The target is a bacterial single-stranded DNA-binding protein, of a family that coats and protects unwound DNA. Its site consists of strands and adjoining loops, with exposed aromatic side chains among acidic and basic ones.

Target sequence: MSTHFSGEGNIGSPPEYREFANGNDEPRRLLRLNVYFDNPVPKKDGTFEDRGGFWAPVEIWHRDTEHWQALYQKGMRVLVEGRTVRDEWEDAEENERVTFRIEARRVGILPYRIEAVTLSPKPATER

The starting binder is a helical miniprotein of 92 residues: NSGLSEAEKQRRVDALVDEATSEAKDMAWAMMEAFAEAGVSDKNIRRFDNFFMVELNIAYPKARRGTLEEAEELFAGLRKKMGDMFLKILNQ

Computed backbone of the complex, before any changes:
């Protein structure tokens, strides 16, 4: 059973797209979103307090991410579903650190600031 | 500004922190682009990305809870740490 991640947050910067060579196969394509996962807790006065939100990169490995980079935008609220991945690295003092990166299976855009959407046409059915 | 409400003081801090966070991310992005242009390995680019995320997650909540002056100092410290790490990786 793999580690599961589910969280809701705001995209805080323009998406980053990169391609990586993959031998004789198609390149591996990465879309990286910088997301703030807030933790709003209701207060007695009806407002919310953020209790321990955090910034995390969300990595999407998919063949279509070159196209998707134009669809995700700073300021969108998203729902992220995927898994955490352990990443070992050295800090500035060469001490070993562990980070849990997020590899998303899907990133859903929540509609809160969207005024319109246009869908691609359905594939034509030839008769 | 001793005449400002606590809510107005917090709004000013939040605005500064949002702008400083955006500036730090732009700086980190530019540094990672410079690494790629200099031929720095993907492993070391990820090392920098991890370093930036850890340092951002230390500075950001402290800055939001602090005064304007404290928030400015925290983000100035973050930018200095980013610059130092950038040079360290380039000189490897």
């Amino acid at each position: 059973m793999s580690t599961h991640f589910s969280g809701e947050g705001n995209i805080g910067s323009p998406p980053e797209y990169r391609e990586f060579a993959n031998g004789n196969d198609e390149p591996r394509r990465l879309l990286r979103l910088n997301v703030y996962f807030d933790n709003p807790v209701p207060k007695k006065d009806g407002t919310f307090e953020d209790r321990g939100g955090f910034w995390a990169p969300v990595e999407i490995w998919h063949r279509d991410t070159e196209h998707w980079q134009a669809l995700y935008q700073k300021g969108m609220r998203v729902l992220v579903e995927g898994r955490t991945v352990r990443d070992e690295w050295e800090d500035a003092e060469e001490n070993e650190r562990v980070t849990f990166r997020i590899e998303a299976r899907r990133v859903g855009i929540l509609p809160y600031r969207i005024e319109a959407v246009t869908l691609s046409p359905k594939p034509a059915t030839e008769r | 500004n001793s005449g400002l409400s606590e809510a107005e003081k917090q709004r000013r801090v939040d605005a500064l922190v949002d702008e400083a966070t955006s500036e730090a991310k732009d700086m980190a992005w530019a540094m990672m682009e410079a690494f790629a242009e200099a031929g720095v390995s993907d492993k070391n680019i990820r090392r920098f990305d991890n370093f930036f995320m850890v340092e951002l997650n230390i500075a950001y909540p402290k800055a939001r809870r602090g005064t304007l002056e404290e928030a400015e100092e925290l983000f100035a410290g973050l930018r200095k740490k980013m610059g130092d790490m950038f040079l360290k990786i380039l000189n490897q």

All structures here are generated by a model, and their effects on binding are predicted rather than measured. Replacements are always in the binder, and the partners they contact belong to the target. Each variant is compared with the working design, the best so far.

Q: Take aspartate in place of Phe51 and valine in place of Asn57, both in helix 2. Phe51 rests on target Trp89, while Asn57 touches Trp55 and hydrogen-bonds to its backbone. This variant is predicted to bind better: agree or disagree?

A: Disagree; it is predicted to bind worse. The pose shifts and Val57 makes no lasting contact. Asp51 hydrogen-bonds to Trp89 but lies near target Asp91, so charge repulsion may contribute.

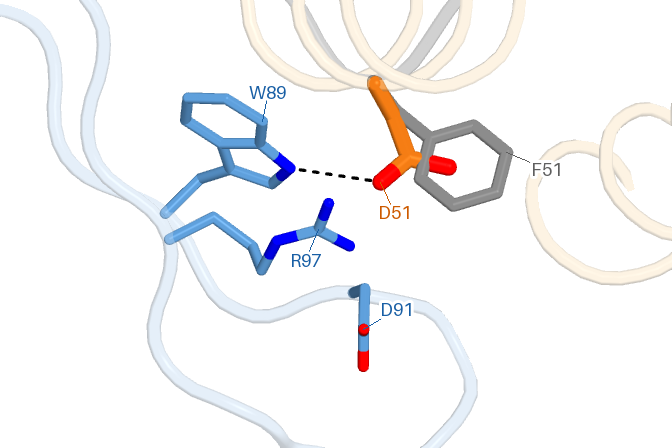
Aspartate in place of Phe51 near Trp89 and Asp91, with old side chains gray, new ones orange and target residues blue. Each close-up shows one of several predicted models, with close polar atoms joined by dashes; the text follows the consensus of the predictions, so the two can differ.

Q: Does leucine in place of Phe51, with threonine in place of Lys88, make the binder less effective? In helix 3, Lys88 touches target Ala92 and forms a salt bridge with Glu94.

A: Yes, less effective, as modelled. Leu51 still meets Trp89, but Thr88 only grazes Ala92. The smaller hydrophobic surface or the missing salt bridge could be responsible.

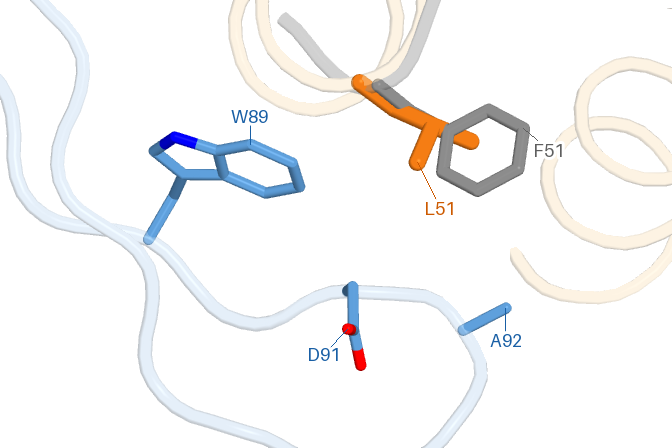
Leucine in place of Phe51, with target Trp89, Asp91 and Ala92.

Q: Arg46, in helix 2, pairs with target Glu59 and lies against Asp87 and the like-charged Arg101. Does lysine in place of Arg46, with leucine in place of Asn57, improve complementarity?

A: No, predicted binding worsens greatly. The model cannot place this variant reliably, so there are no contacts to explain why. Keeping the positive charge does not protect this combination.

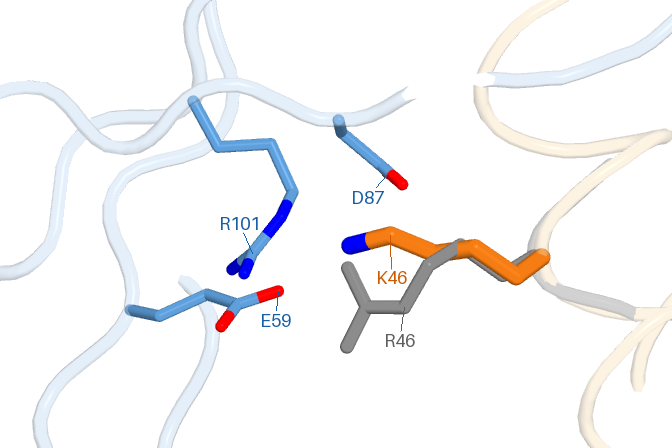
Lysine in place of Arg46, with target Glu59, Asp87 and Arg101.

Q: Leu56 leans on target Trp55, and Arg64, further along helix 2, brushes target Asp50. With isoleucine in place of Leu56 and alanine in place of Arg64, which way does predicted binding move?

A: Steeply downward. Neither new residue holds a contact, and binder Thr21 also leaves Trp55. Isoleucine branches closer to the backbone than leucine and may fit the ring poorly, though the lost arginine could matter too.

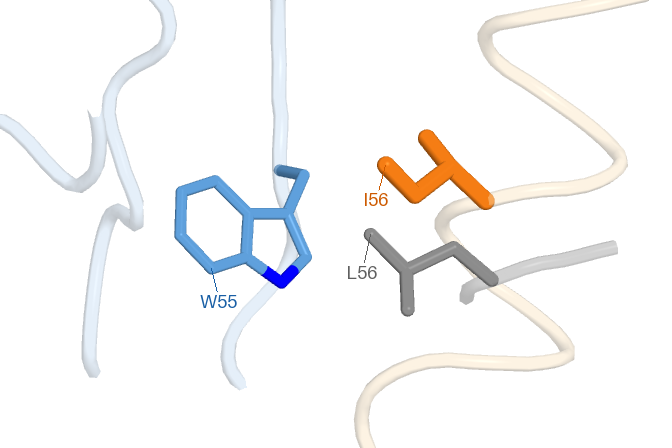
Isoleucine in place of Leu56, beside target Trp55.

Q: In helix 2, Arg47 hydrogen-bonds to the backbone of target Glu90 and Asp91, and Asp49 pairs with Arg32. Suppose we claim that lysine in place of Arg47, with threonine in place of Asp49, should bind better. Do you agree?

A: Disagree; the prediction is far worse, with no dependable pose. Lysine lacks arginine's broad hydrogen-bonding group and threonine cannot form a salt bridge, so both links may suffer.

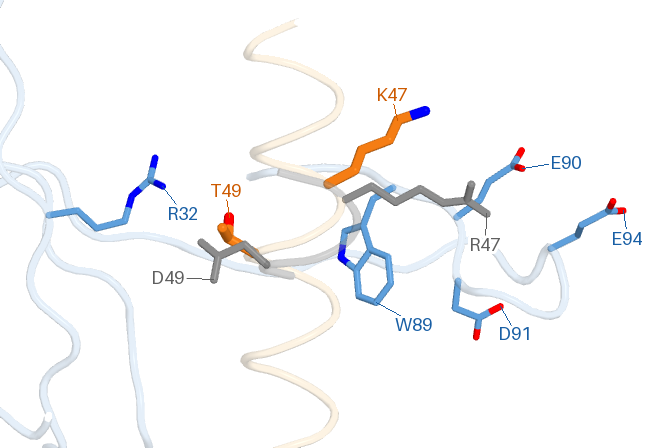
Lysine in place of Arg47 and threonine in place of Asp49, with target Arg32, Glu90 and Asp91.

Q: Asn50, in helix 2, hydrogen-bonds to target Asp87 and touches Trp89 and Thr99. Is the binder less effective with histidine in place of Asn50 and leucine in place of Asn57?

A: Yes, much less effective in the model, and its placement is uncertain. Histidine may fit this spot poorly, but Leu57 also appeared in an earlier unplaceable variant, so either could be the cause.

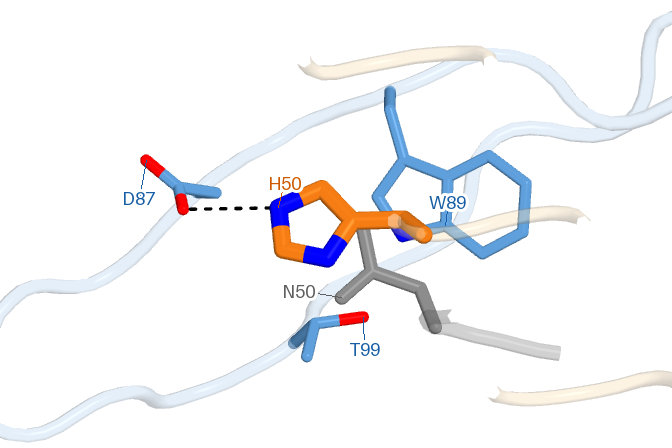
Histidine in place of Asn50, with target Asp87, Trp89 and Thr99.

Q: Ser22, in helix 1, hydrogen-bonds to target Lys74. Does glutamate in place of Ser22, with glutamate in place of Asn57, improve the fit?

A: No, predicted binding is about unchanged. Glu22 meets Pro14, and Glu57 has no stable partner. Binder Lys25 leaves Asn34 and Trp55 for a salt bridge with Glu16, which may offset the losses. The backbone bond from Asn57 appears dispensable here.

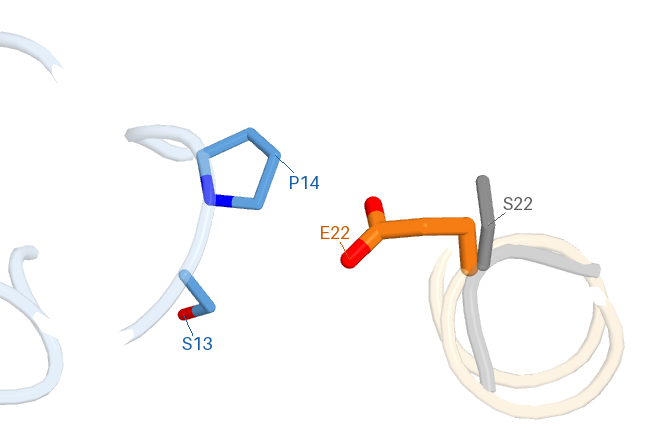
Glutamate in place of Ser22, with target Ser13 and Pro14.

Q: Next come proline in place of Arg46 and glutamate in place of Asp49, the partners of target Glu59 and Arg32 respectively. What direction of change do you expect?

A: Downward, by prediction. Glu49 keeps the salt bridge to Arg32, but Pro46 loses hold of the target, and binder Asn50 gives up its bond to Asp87. Proline lacks reach and may also disturb the helix.

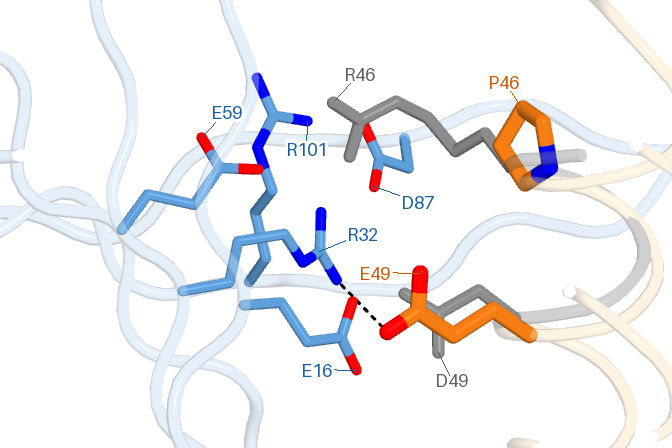
Proline in place of Arg46 and glutamate in place of Asp49, with target Arg32, Glu59 and Arg101.

Q: Consider serine in place of Asn50, the partner of target Asp87, and alanine in place of Gly77, which has no regular target contact from helix 3. Agree or disagree that this makes a better binder?

A: Disagree; computed binding is far worse, and no trustworthy pose emerges. Serine may be too short to do asparagine's job, or the added methyl at 77 may disturb the binder's own packing.

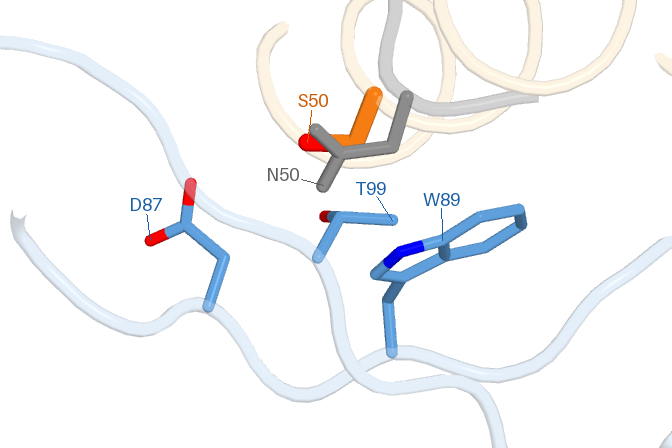
Serine in place of Asn50, with target Asp87, Trp89 and Thr99.

Q: Arg46 and Lys88 pair with target Glu59 and Glu94. Do histidine in place of Arg46 and threonine in place of Lys88 weaken the binder?

A: Yes, greatly, according to the model. His46 hydrogen-bonds to Asp87, but both salt bridges disappear and Thr88 hardly reaches Ala92. These shorter side chains may cover the site less well.

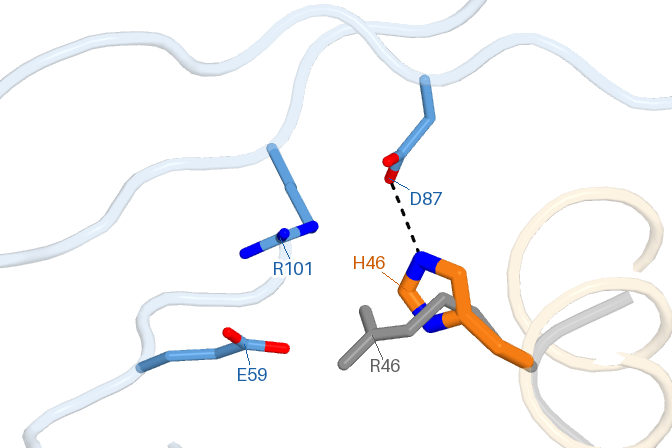
Histidine in place of Arg46, with target Glu59, Asp87 and Arg101.

Q: Met32, in helix 1, skims target Arg18, and Leu56 rests against Trp55. Does complementarity improve with leucine in place of Met32 and phenylalanine in place of Leu56?

A: No, predicted binding worsens sharply. Neither newcomer stays in touch with the target. Both replacements tried at 56 lose Trp55, which suggests that leucine's shape matters, although neither was tested alone.

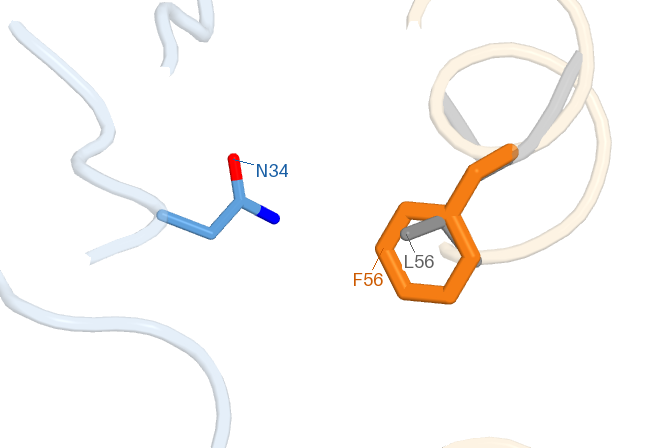
Phenylalanine in place of Leu56, shown with target Asn34.

Q: Leu16 and Asp26, in helix 1, have no persistent target contacts. With tyrosine in place of Leu16 and lysine in place of Asp26, which way does predicted binding go?

A: Upward, and this becomes the working design. Tyr16 stays clear of the target, while Lys26 lies against Pro14, its long chain plausibly suiting the nonpolar ring. Salt bridges also form from binder Asp42 and Arg64 to target Arg18 and Asp50. Neither replacement can be credited separately.

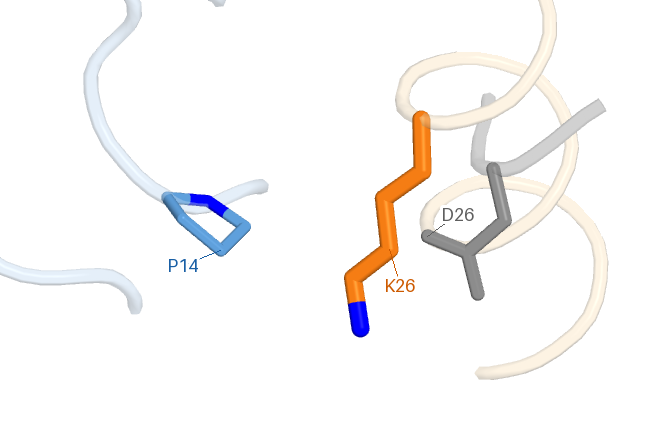
Lysine in place of Asp26, beside target Pro14.

Q: Arg46 still pairs with target Glu59, and Arg47 still holds the backbone of Glu90 and Asp91. Aspartate in place of Arg46, with lysine in place of Arg47, should bind better: agree or disagree?

A: Disagree; it is predicted to bind far worse and has no reliable pose. Aspartate could be repelled by target Glu59 and Asp87, and Lys47 has now accompanied this outcome twice.

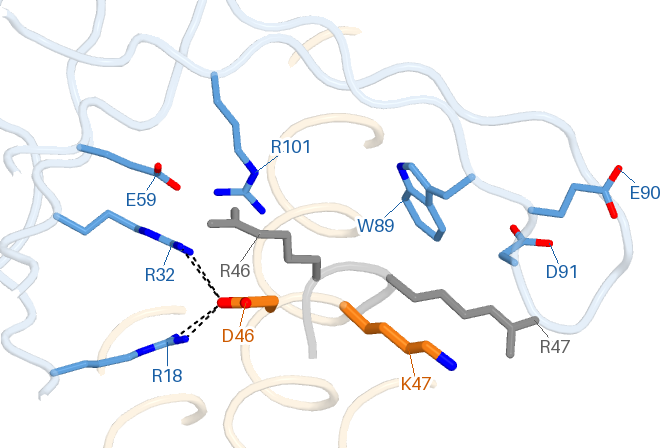
Aspartate in place of Arg46 and lysine in place of Arg47, with target Glu59, Glu90, Asp91 and Arg101.

Q: Is the binder less effective with tryptophan in place of Arg46 and phenylalanine in place of Asn50? The outgoing residues make polar links to target Glu59 and Asp87.

A: Yes, far less effective, as computed. The model settles on no credible arrangement. Large rings may crowd this charged patch while leaving its acids unsatisfied.

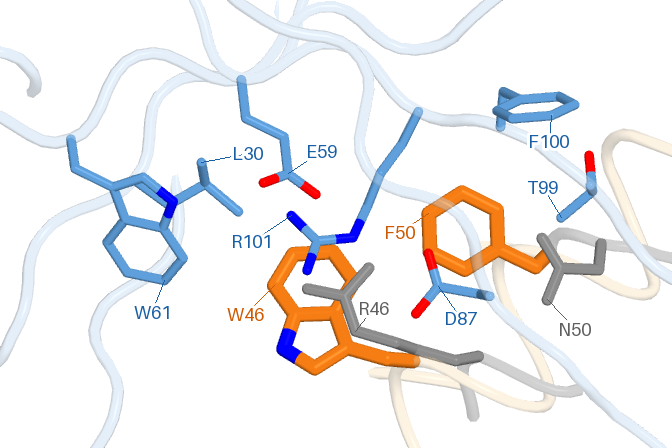
Tryptophan in place of Arg46 and phenylalanine in place of Asn50, with target Glu59, Asp87 and Arg101.

Q: In helix 1, Lys25 lies against target Ser13, Asn34 and Trp55, while Ala28 has no regular partner. Do phenylalanine in place of Lys25 and serine in place of Ala28 improve complementarity?

A: Yes, predicted binding improves greatly, and both replacements join the working design. Phe25 keeps the same neighbours, Ser28 stays off the target, and binder Met53 gains contact with Ala56. A rigid ring probably fills the space beside Trp55 better than a flexible, charged chain, though serine's share is untested.

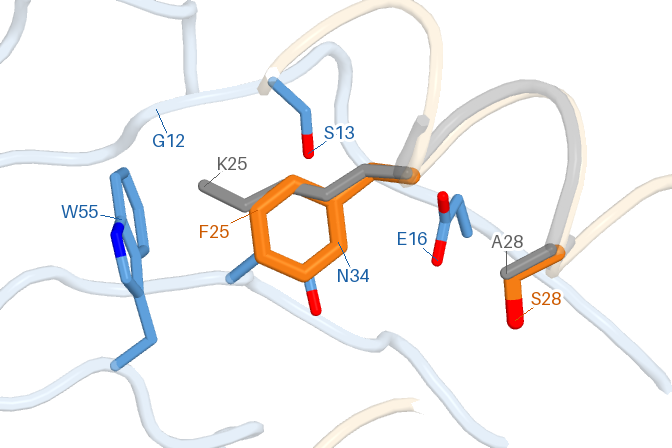
Phenylalanine in place of Lys25 and serine in place of Ala28, with target Ser13, Asn34 and Trp55.

Q: Now try valine in place of Arg47 and tyrosine in place of Asn50, the residues that hydrogen-bond to the target's Glu90–Asp91 backbone and to Asp87. In which direction does binding change?

A: Downward, in the model. Val47 meets Trp89 and Arg97, and Tyr50 meets Thr99, but those hydrogen bonds vanish. Binder Phe51 and Val54 also leave Trp89, suggesting that the new side chains disrupt the fit around it.

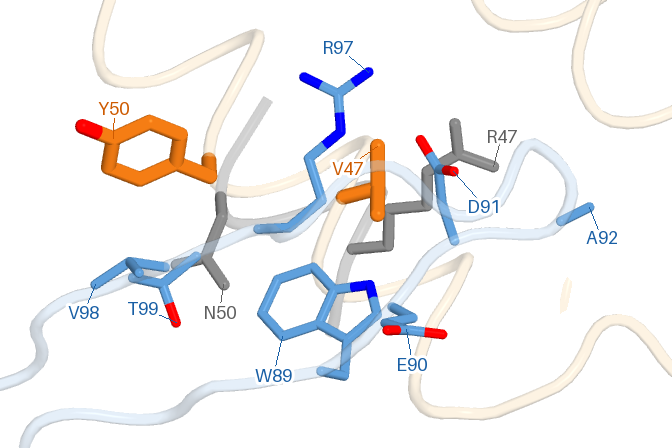
Valine in place of Arg47 and tyrosine in place of Asn50, with target Trp89, Arg97 and Thr99.

Q: Ser22 now rests against target Lys74, and Arg46 pairs with Glu59 close to Arg32 and Arg101. Would you agree that glutamate in place of Ser22, with lysine in place of Arg46, binds better?

A: Disagree; the prediction is about equal, so neither is kept. Glu22 forms a salt bridge with Lys74, while Lys46 touches Asp87 and Arg101 but loses Glu59. Gains and losses may cancel. Lysine can be tolerated at 46, casting more suspicion on its earlier companion, Leu57.

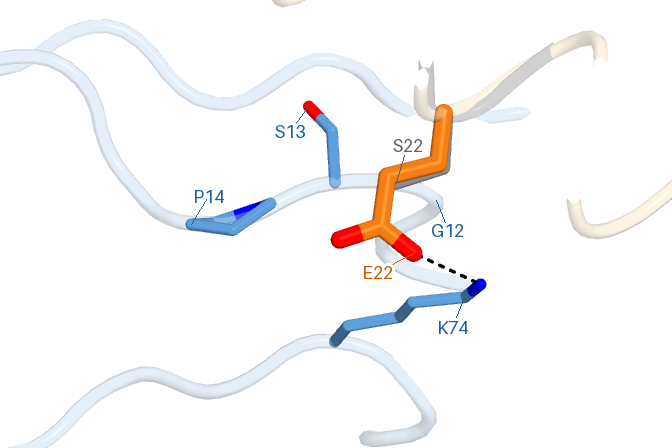
Glutamate in place of Ser22, with target Ser13, Pro14 and Lys74.

Q: Does asparagine in place of Ser22, with arginine in place of Phe51, make the binder less effective? Ser22 touches target Lys74, and Phe51 touches Trp89 and Ala92.

A: Yes, it is predicted to be less effective. Asn22 keeps Lys74 and Arg51 keeps Trp89, but binder Val54 leaves Trp89 and Arg47 loses its bond to Asp91. Every variant lacking Phe51 has fared worse, hinting that its ring organises this patch.

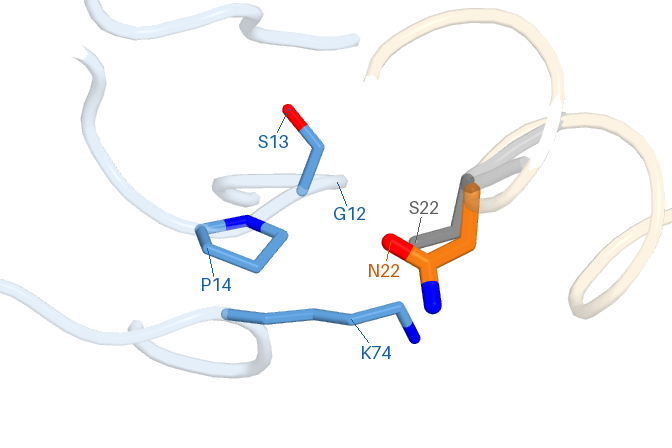
Asparagine in place of Ser22, with target Ser13, Pro14 and Lys74.

Q: Do methionine in place of Arg46 and glutamine in place of Arg47 improve the fit? The arginines engage target Glu59 and the Glu90–Asp91 backbone respectively.

A: No, predicted binding is essentially unchanged, and the working design stays. Met46 lies against Asp87, and Gln47 keeps the backbone bond to Glu90. Relief from repulsion by target Arg32 and Arg101 may balance the lost links, so neither positive charge appears essential.

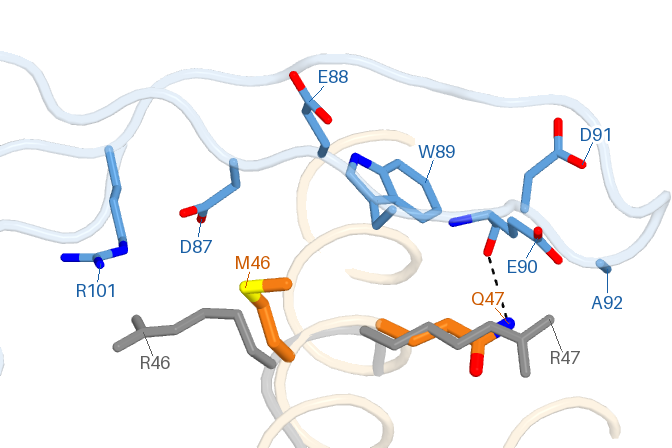
Methionine in place of Arg46 and glutamine in place of Arg47, with target Asp87, Glu90 and Asp91.

The best design overall carries Tyr16, Phe25, Lys26 and Ser28, all in helix 1. It is predicted to bind far better than the start, with a confidently modelled interface.

Final sequence: NSGLSEAEKQRRVDAYVDEATSEAFKMSWAMMEAFAEAGVSDKNIRRFDNFFMVELNIAYPKARRGTLEEAEELFAGLRKKMGDMFLKILNQ

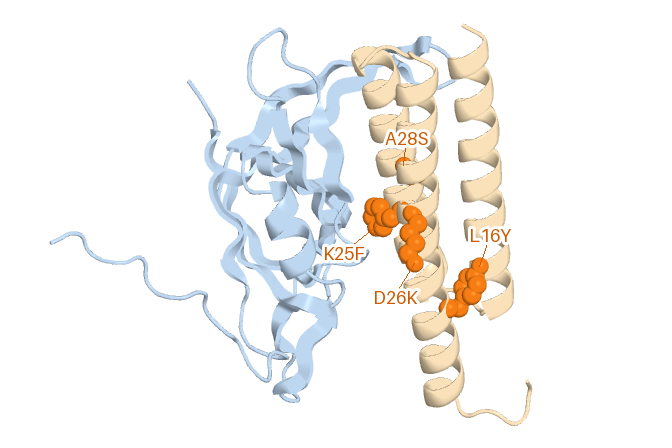
The final complex, with the target pale blue, the binder pale orange and the replaced side chains as orange spheres.

What does this target want from a binder? Since replacements came in pairs, each preference is an inference, but the predictions favor close packing around its exposed tryptophans. At target Trp55, that means an aromatic ring at binder position 25 and leucine at 56, supported by Thr21, Met53 and Tyr60. At target Trp89, it means phenylalanine at 51 alongside Val54.

Around these patches, the predictions favor binder Asn50 for target Asp87, an acid at 49 for Arg32, and lysines at 26 and 88 for Pro14 and Glu94. Position 46 accepts long, flexible side chains such as arginine, lysine or methionine. Position 47 suits arginine or glutamine, which bond to the target backbone, and 22 accepts serine or glutamate.

The predictions argue against rings or an acid at 46, lysine or valine at 47, nonpolar side chains at 57, threonine at 88, and the replacements tried at 50, 51 and 56. Even a chemically similar side chain may not preserve the fit.